# Nanobody substitutions against a Bryobacteraceae Hsp20 protein

The target is an Hsp20/alpha crystallin family protein from a Bryobacteraceae bacterium.

Target sequence: MARDREHLPLIYQTLGEPATELAWRPAADIYRTPDGWLLKFELAGVEPEDVSIHVQGCTLTISGVRRDRLADGELRHYSMEISYSRFHRSIQLPSPIDGGSLDVKFHNGILLVRVKNQQEGK

Starting nanobody (VHH), numbered sequentially along the chain: QVQLQESGGGLVQPGGSLRLSCAASGTRFIALLMGWYRQAPGKERELVASIDHDNKTNYAESVEGRFTISRDNVKNTLYLQMNSLKPEDTAMYYCRDRKGTSWGQGTQVTVSS

Computed backbone of the complex, before any changes:
């Protein structure tokens, strides 16, 4: 193990979980509001330019990538627990949301998506 | 794999105006940083204007004061209002999010005297 440069990271072995399901899935809180929904996603370390939101029917999807911006040529991995990978998370709500307004805020690694059920979307 | 569709281009005289539009086909798409790019014949694509989730905008020096980028928060449609057009603005115009891996067909803007 120590002399093999191609071994898997420790996080895979520490948890006993297979590495095939390591896609990062951001944590989310979903609130009902008087006029719709507020969705909150934890995206620590994600840059705004790396985030996309898709809305279709009852489903809101966020996607993007979290990049490891620590660029130093002499670093060797020792214990790596933070996922620096693509993310894709879908939230299915109990009613259609593609007809209302969507307001987006991104601050301190928190993405807020406010859905207002105003009128039928066009 | 979102397909963005550009429209609103055309032939216009110098000093004229055009408004370009960009929308996703079949879904509502919001990227937190969107931009308009252009490519003139024989040149590389260049960023023309960008807008972020806080409506902060940036413009290429060659278009500042003449072009305005905006978005509609209900339809999530991206616009480029182009005023005081010059022959140098002749190009194929594209919209794209920062993370996009492919370009749409674009919309041609031709400014000729």
């Amino acid at each position: 193990m120590a002399r093999d440069r191609e071994h898997l990271p420790l996080i895979y072995q520490t948890l006993g979980e297979p590495a095939t399901e390591l896609a990062w899935r951001p944590a989310a809180d979903i609130y009902r509001t008087p006029d719709g929904w507020l969705l909150k996603f934890e995206l620590a370390g994600v840059e705004p330019e790396d985030v996309s939101i898709h809305v279709q029917g009852c489903t809101l999807t966020i996607s993007g990538v979290r990049r490891d911006r620590l660029a130093d040529g002499e670093l060797r991995h020792y214990s790596m627990e933070i996922s620096y990978s693509r993310f894709h998370r879908s939230i299915q709500l109990p009613s259609p949301i593609d007809g209302g307004s969507l307001d987006v805020k991104f601050h301190n690694g928190i993405l807020l998506v406010r859905v207002k059920n105003q009128q039928e979307g066009k | 794999q979102v397909q963005l569709q550009e429209s609103g281009g055309g032939l216009v005289q110098p000093g004229g105006s055009l408004r370009l539009s960009c929308a996703a086909s079949g879904t509502r798409f919001i990227a937190l940083l969107m931009g308009w790019y252009r490519q003139a014949p024989g040149k590389e694509r260049e960023l023309v204007a960008s807008i972020d989730h806080d409506n902060k905008t940036n413009y290429a020096e060659s278009v500042e004061g003449r072009f305005t980028i905006s978005r509609d928060n209900v339809k999530n449609t991206l616009y480029l209002q182009m005023n005081s057009l010059k022959p140098e603005d002749t190009a194929m115009y594209y919209c794209r999010d920062r993370k996009g891996t492919s370009w749409g067909q674009g919309t041609q803007v031709t400014v000729s005297s």

All structures and binding outcomes here are computed predictions, not measurements.

## Step 1: F29Y

Phe29, in the binder's CDR1, rests against the target's Ser52 and His54. Changing it to tyrosine tends to improve predicted binding, and F29Y joins the parent, the best design so far. Tyr29 keeps the same partners, while the binder's Asn73 gains a backbone hydrogen bond with target Leu102. The added hydroxyl may suit these polar neighbors, though it forms no hydrogen bond with them.

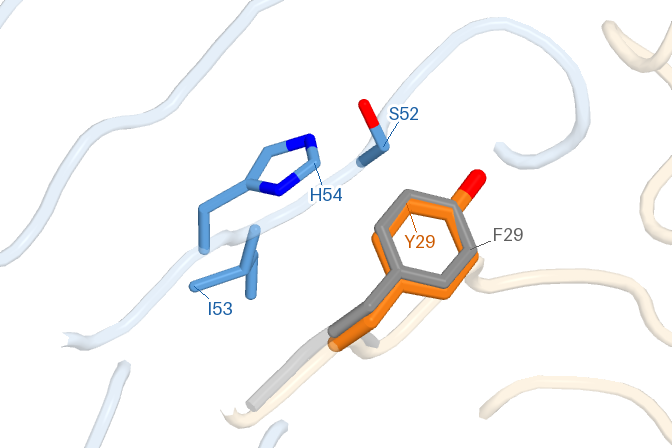
F29Y beside target Ser52, Ile53 and His54, with the old side chain in gray, the new one in orange and target residues in blue. Here and below, any dashes link polar atoms that lie close in one sampled model; some don't hold up in repeat predictions, and the text doesn't count them.

## Step 2: R98G

The binder's Arg98, in CDR3, has no stable contact with the target. Following R98G, the nanobody is predicted to bind more weakly, so arginine stays. Gly98 makes no stable contact either, and binder Asn73 loses its bond to target Leu102. Glycine may loosen the loop, an indirect effect that the contacts cannot confirm.

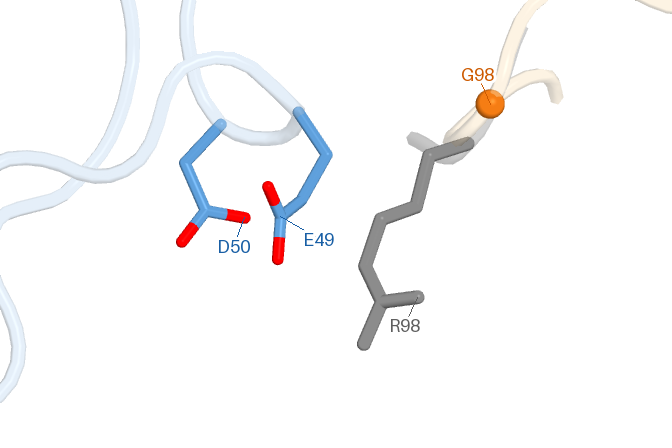
R98G with target Glu49 and Asp50.

## Step 3: Y29R

The parent's Tyr29 lies against target Ser52 and His54. Applied here, Y29R is predicted to be highly detrimental and is dropped. The variant has no reliable docked position, suggesting that a flexible, charged chain is a poor replacement for the flat ring.

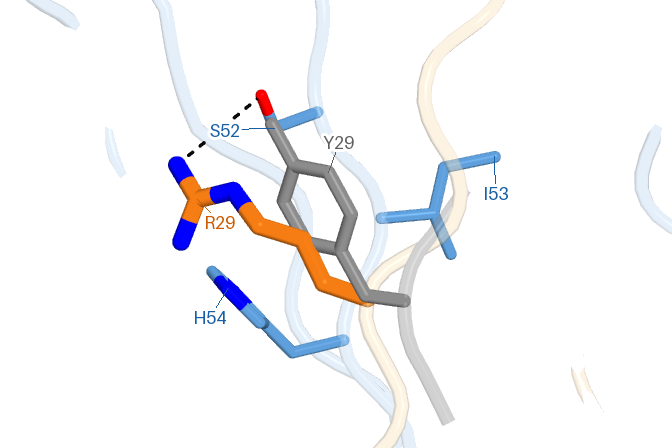
Y29R with target Ser52, Ile53 and His54.

## Step 4: R28I

In CDR1, Arg28 pairs its backbone with target Val55, hydrogen-bonds to the backbone of target Asp98 and Gly100, and touches Leu102. The R28I change seems to help in the model and is carried forward.

Ile28 keeps the backbone pairing and trades the other hydrogen bonds for packing against target Val55, Asp98 and Leu102. Binder Thr27 shifts from the target's Val55 to His54 and Gln56, and binder Tyr29 leaves His54. A branched hydrocarbon probably fits between the nonpolar valine and leucine better than arginine does.

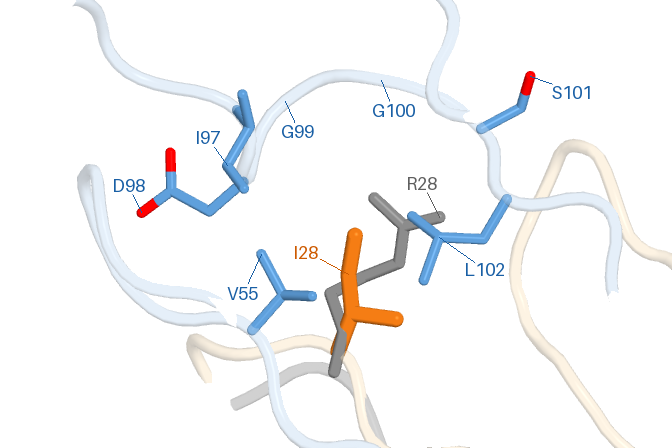
R28I with target Val55, Asp98, Gly100 and Leu102.

## Step 5: L32M

Leu32 of CDR1 sits in a hydrophobic pocket of target Pro48, Val51, Val104, Phe106 and Leu111, its backbone bonded to Val51. The predicted outcome of L32M is a large loss, and leucine is retained. Met32 keeps the backbone bond but loses Phe106 and Leu111. The pocket appears to need leucine's forked shape as well as its hydrophobicity.

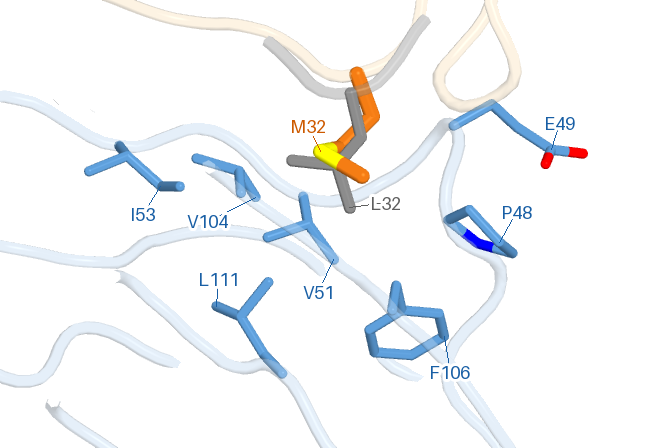
L32M among target Pro48, Val51, Val104, Phe106 and Leu111.

## Step 6: Y29H+H53Y+K99A

Binder Tyr29 touches target Ser52. His53 of CDR2 contacts target Pro48 and Phe106, hydrogen-bonding to the latter's backbone. Lys99 of CDR3 touches target Glu49 and lies near the like-charged Arg67. For these substitutions together, predicted binding moves sharply downward, and the parent stands. No dependable complex emerges, and the loss cannot be assigned to any one substitution.

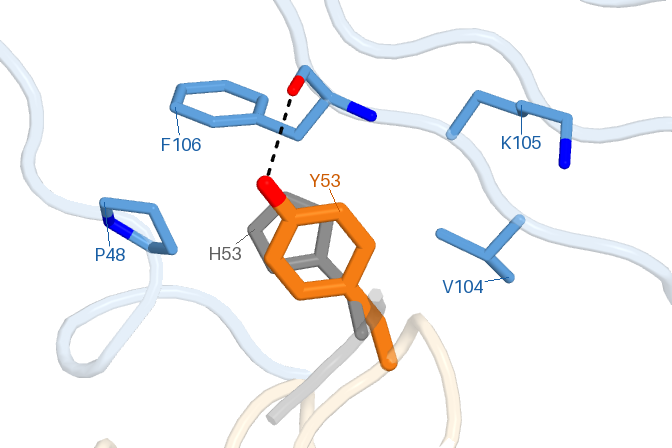
H53Y with target Pro48, Val104, Lys105 and Phe106.

## Step 7: L33G+K99F+T101S

Binder Leu33, in CDR1, and Lys99 both rest on target Glu49, while Thr101 of CDR3 has no lasting contact. This combination tends to worsen predicted binding greatly and is discarded.

Gly33 only grazes the target, and Ser101 remains unengaged. Phe99 spreads across target Asp50 to Ser52 and Ser63 to Val65, with a backbone hydrogen bond to Arg86. However, binder Ile30 loses target Val104, binder Leu32 loses Leu111, and binder His53 loses its bond to Phe106. The new surface probably cannot make up for a disturbed hydrophobic core.

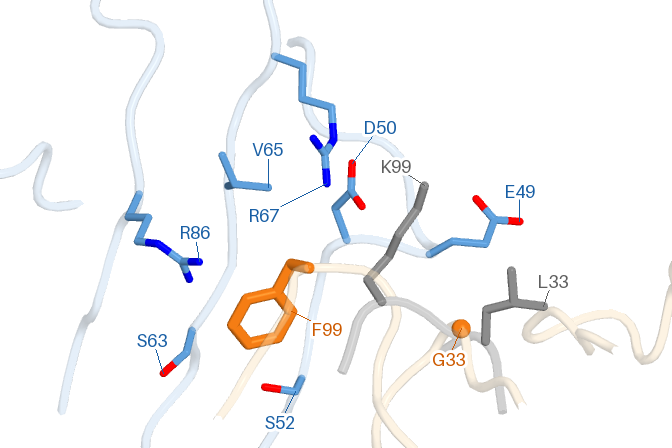
K99F and L33G with target Glu49, Asp50, Ser52, Ser63, Val65, Arg67 and Arg86.

## Step 8: A31S

Ala31 of CDR1 only brushes target Val51 and Ser52. Following A31S, the nanobody is expected to bind more weakly, so alanine stays. Ser31 makes the same faint contacts, which leave the loss unexplained. A hydroxyl without a partner may be costly here.

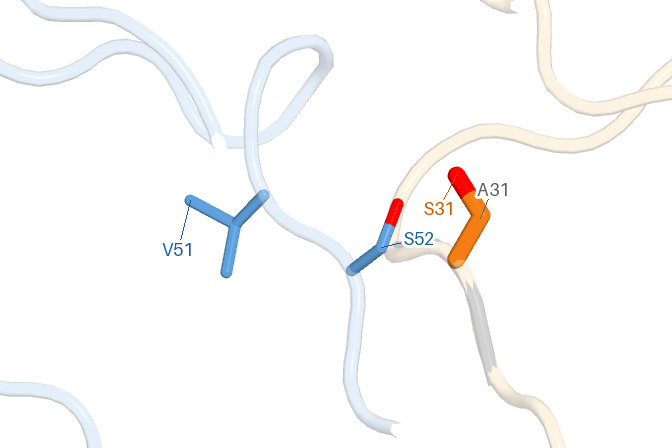
A31S with target Val51 and Ser52.

## Step 9: T27V+I30G+K99Y

In CDR1, Thr27 hydrogen-bonds to target His54 and touches Gln56, while Ile30 pairs its backbone with target Ile53 and packs against Leu102 and Val104. Binder Lys99 contacts target Glu49. Together, the substitutions are predicted to be strongly detrimental and are not kept. The model cannot place this variant with confidence. Removing the threonine hydroxyl or the isoleucine side chain could be responsible, as could the bulk of Tyr99.

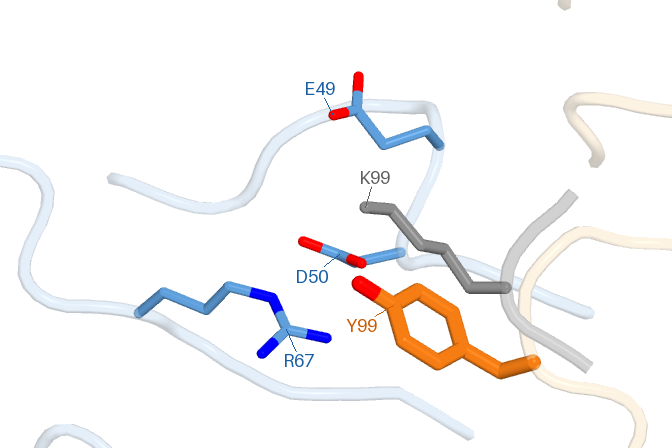
K99Y with target Glu49, Asp50 and Arg67, the variant overlaid on the parent's pose.

## Step 10: Y29L

Binder Tyr29 leans on target Ser52. The Y29L change seems to hurt predicted binding badly, and tyrosine remains. The leucine variant finds no convincing placement, so hydrophobicity alone apparently cannot replace the aromatic ring.

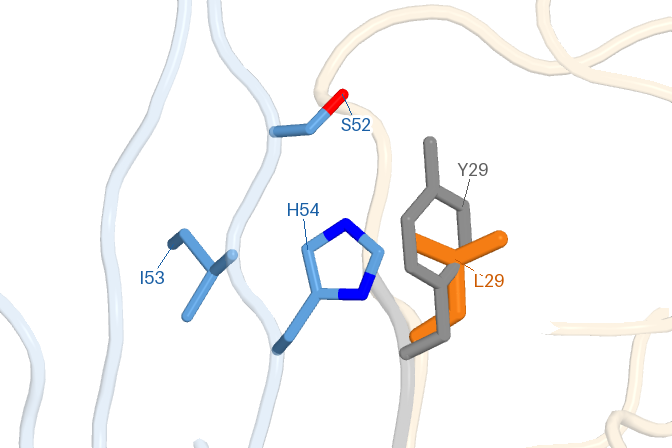
Y29L with target Ser52, Ile53 and His54.

## Step 11: A31T

Binder Ala31 lightly touches target Val51 and Ser52, between the anchoring side chains of binder Ile30 and Leu32. The computed outcome of A31T is a large loss, leaving the parent unchanged. No trustworthy binding mode remains. Since serine also fares poorly, the position may tolerate little added size or polarity.

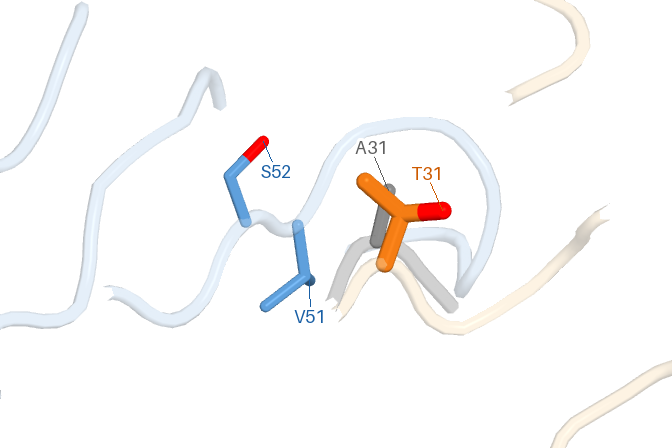
A31T with target Val51 and Ser52.

## Step 12: L33V+D97Q+K99N

Binder Leu33 and Lys99 touch target Glu49, with the lysine near the positive Arg67. Asp97 of CDR3 has no stable contact. With all three replaced, predicted binding moves sharply upward, and the variant becomes the parent.

Val33 contacts target Pro48 and Glu49, and Gln97 hydrogen-bonds to the backbone of target Glu49 and Val51. Asn99 pairs its backbone with Glu49 and hydrogen-bonds to Asp50. Binder Arg98 now reaches Glu49 too, although binder His53 leaves Pro48 and binder Asn76 loses a bond to target Gly100. Neutral amides plausibly let CDR3 settle onto this acidic loop without charge repulsion, but this step does not separate the contributions.

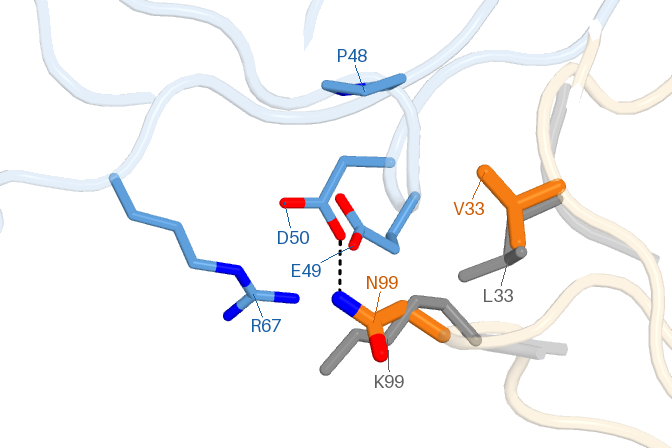
K99N and L33V with target Pro48, Glu49, Asp50 and Arg67.

## Step 13: I28H

Binder Ile28 packs against target Asp98 and Leu102, its backbone paired with Val55. Histidine here tends to worsen predicted binding and is rejected. His28 keeps Val55 and Leu102 but loses Asp98, and binder Thr27 leaves target Gln56. Although binder Leu32 gains target Ile53, the polar ring seems a poorer fit than isoleucine.

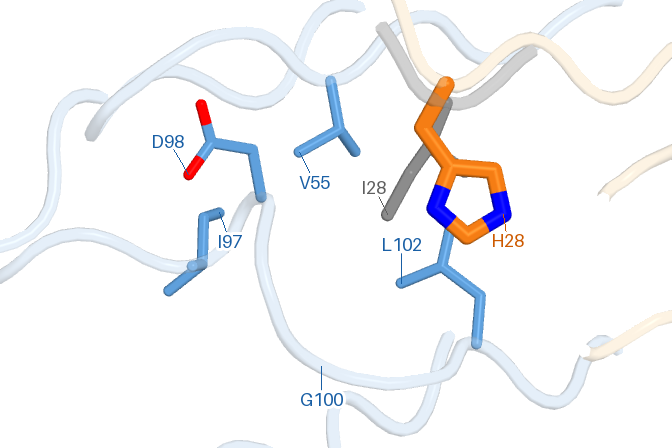
I28H with target Val55, Asp98, Gly100 and Leu102.

## Step 14: Q97D

Binder Gln97 hydrogen-bonds to the backbone of target Glu49 and Val51. Following Q97D, which restores the starting residue, predicted binding is much weaker, so glutamine stays. Asp97 makes no lasting contact, and binder Asn99 loses its hold on Glu49, though binder His53 regains target Pro48.

This reversal shows that Gln97 matters in the parent. Aspartate is shorter, cannot donate side-chain hydrogen bonds, and is probably repelled by the target's Glu49 and Asp50.

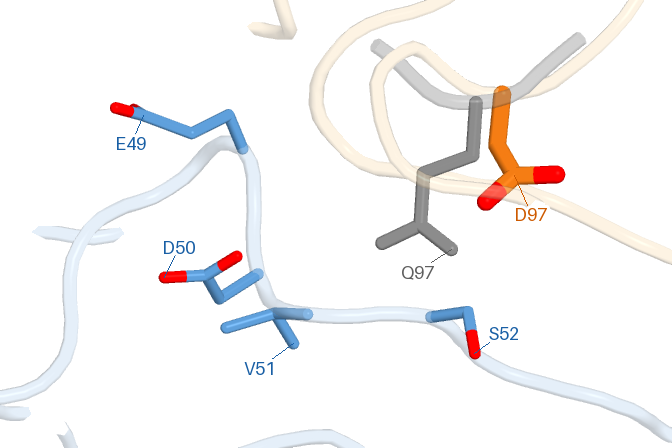
Q97D with target Glu49, Asp50, Val51 and Ser52.

## Step 15: I30V

Binder Ile30 pairs its backbone with target Ile53 and contacts Leu102 and Val104. I30V is predicted to be roughly neutral, and the parent keeps isoleucine. Val30 loses only Val104, suggesting that a slightly shorter branched side chain suffices while the backbone pairing and Leu102 contact persist.

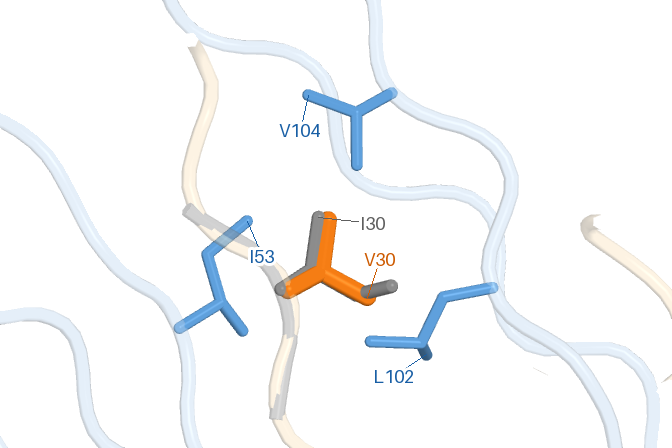
I30V with target Ile53, Leu102 and Val104.

## Step 16: I28L+Y29R+R98L

Binder Ile28 contacts target Val55, Asp98 and Leu102, binder Tyr29 touches Ser52, and binder Arg98 rests on Glu49. The combined change seems to hurt greatly in the model and is set aside.

Leu28 keeps Val55 and Leu102 but loses Asp98. Arg29 hydrogen-bonds to Ser52 and touches His54, while Leu98 hardly reaches Glu49. Binder Gln97 and Asn99 also lose their hydrogen bonds to the Glu49 backbone. Y29R is a likely contributor, given step 3, but the other substitutions may share the cost.

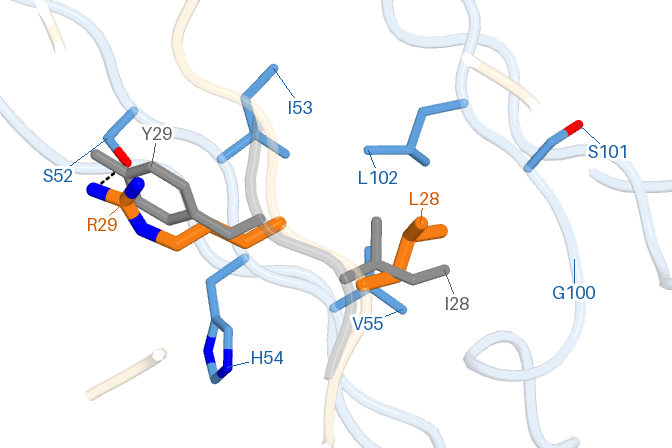
I28L and Y29R with target Ser52, His54, Val55 and Leu102.

## Step 17: Y29K

The parent's Tyr29 sits against target Ser52. The predicted outcome of Y29K is a large loss, and it is not adopted. Lys29 merely skims target Ser52, Ile53 and His54. Binder Ile28 loses Leu102, and binder Asn99 loses its backbone bond with Glu49. Scattered new contacts, including binder Gln97 with target Ser52, do not compensate. The ring may help hold CDR1 in a shape that supports the wider interface.

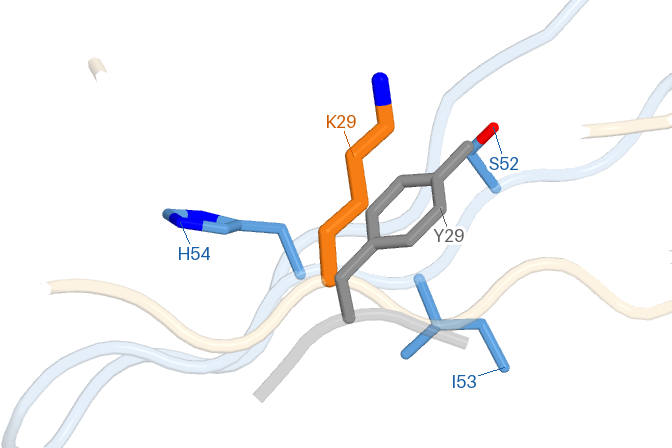
Y29K with target Ser52, Ile53 and His54.

## The resulting design

The best design is the parent from step 12, carrying R28I+F29Y+L33V+D97Q+K99N. It has a confidently modelled interface and is predicted to bind far better than the starting nanobody.

Final sequence: QVQLQESGGGLVQPGGSLRLSCAASGTIYIALVMGWYRQAPGKERELVASIDHDNKTNYAESVEGRFTISRDNVKNTLYLQMNSLKPEDTAMYYCRQRNGTSWGQGTQVTVSS

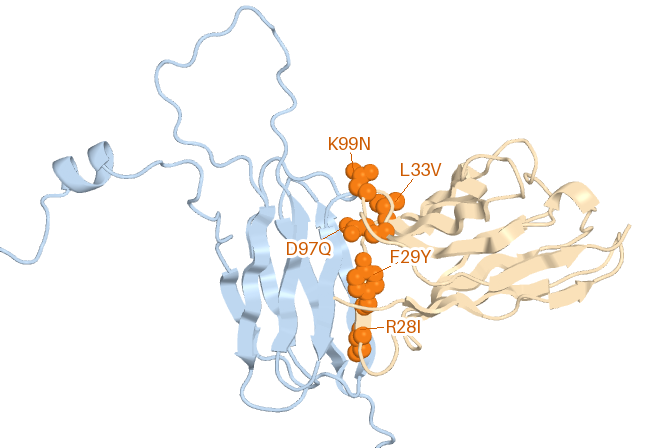
The whole final complex, with the target in pale blue, the binder in pale orange and side chains that differ from the start as orange spheres.

## What this target wants from a binder

The predictions favor a CDR1 that runs along a target strand, with binder positions 28, 30 and 32 pairing their backbones with target Val55, Ile53 and Val51. Their side chains do best when branched and hydrophobic: isoleucine at 28, isoleucine or valine at 30, and leucine at 32 to reach target Phe106 and Leu111. Between them, the models prefer an aromatic ring at 29, especially tyrosine, and alanine at 31.

At the target's acidic Glu49 and Asp50 loop, the predictions favor neutral hydrogen-bonding groups in CDR3. Gln97 has direct support, while Asn99 and the nearby Val33 of CDR1 are supported only in combination.

The models disfavor arginine or histidine at binder position 28, arginine, lysine or leucine at 29, serine or threonine at 31, methionine at 32, aspartate at 97 and glycine at 98. Even positions with little direct contact can matter, and added surface is not expected to pay if it loosens the hydrophobic anchors of CDR1.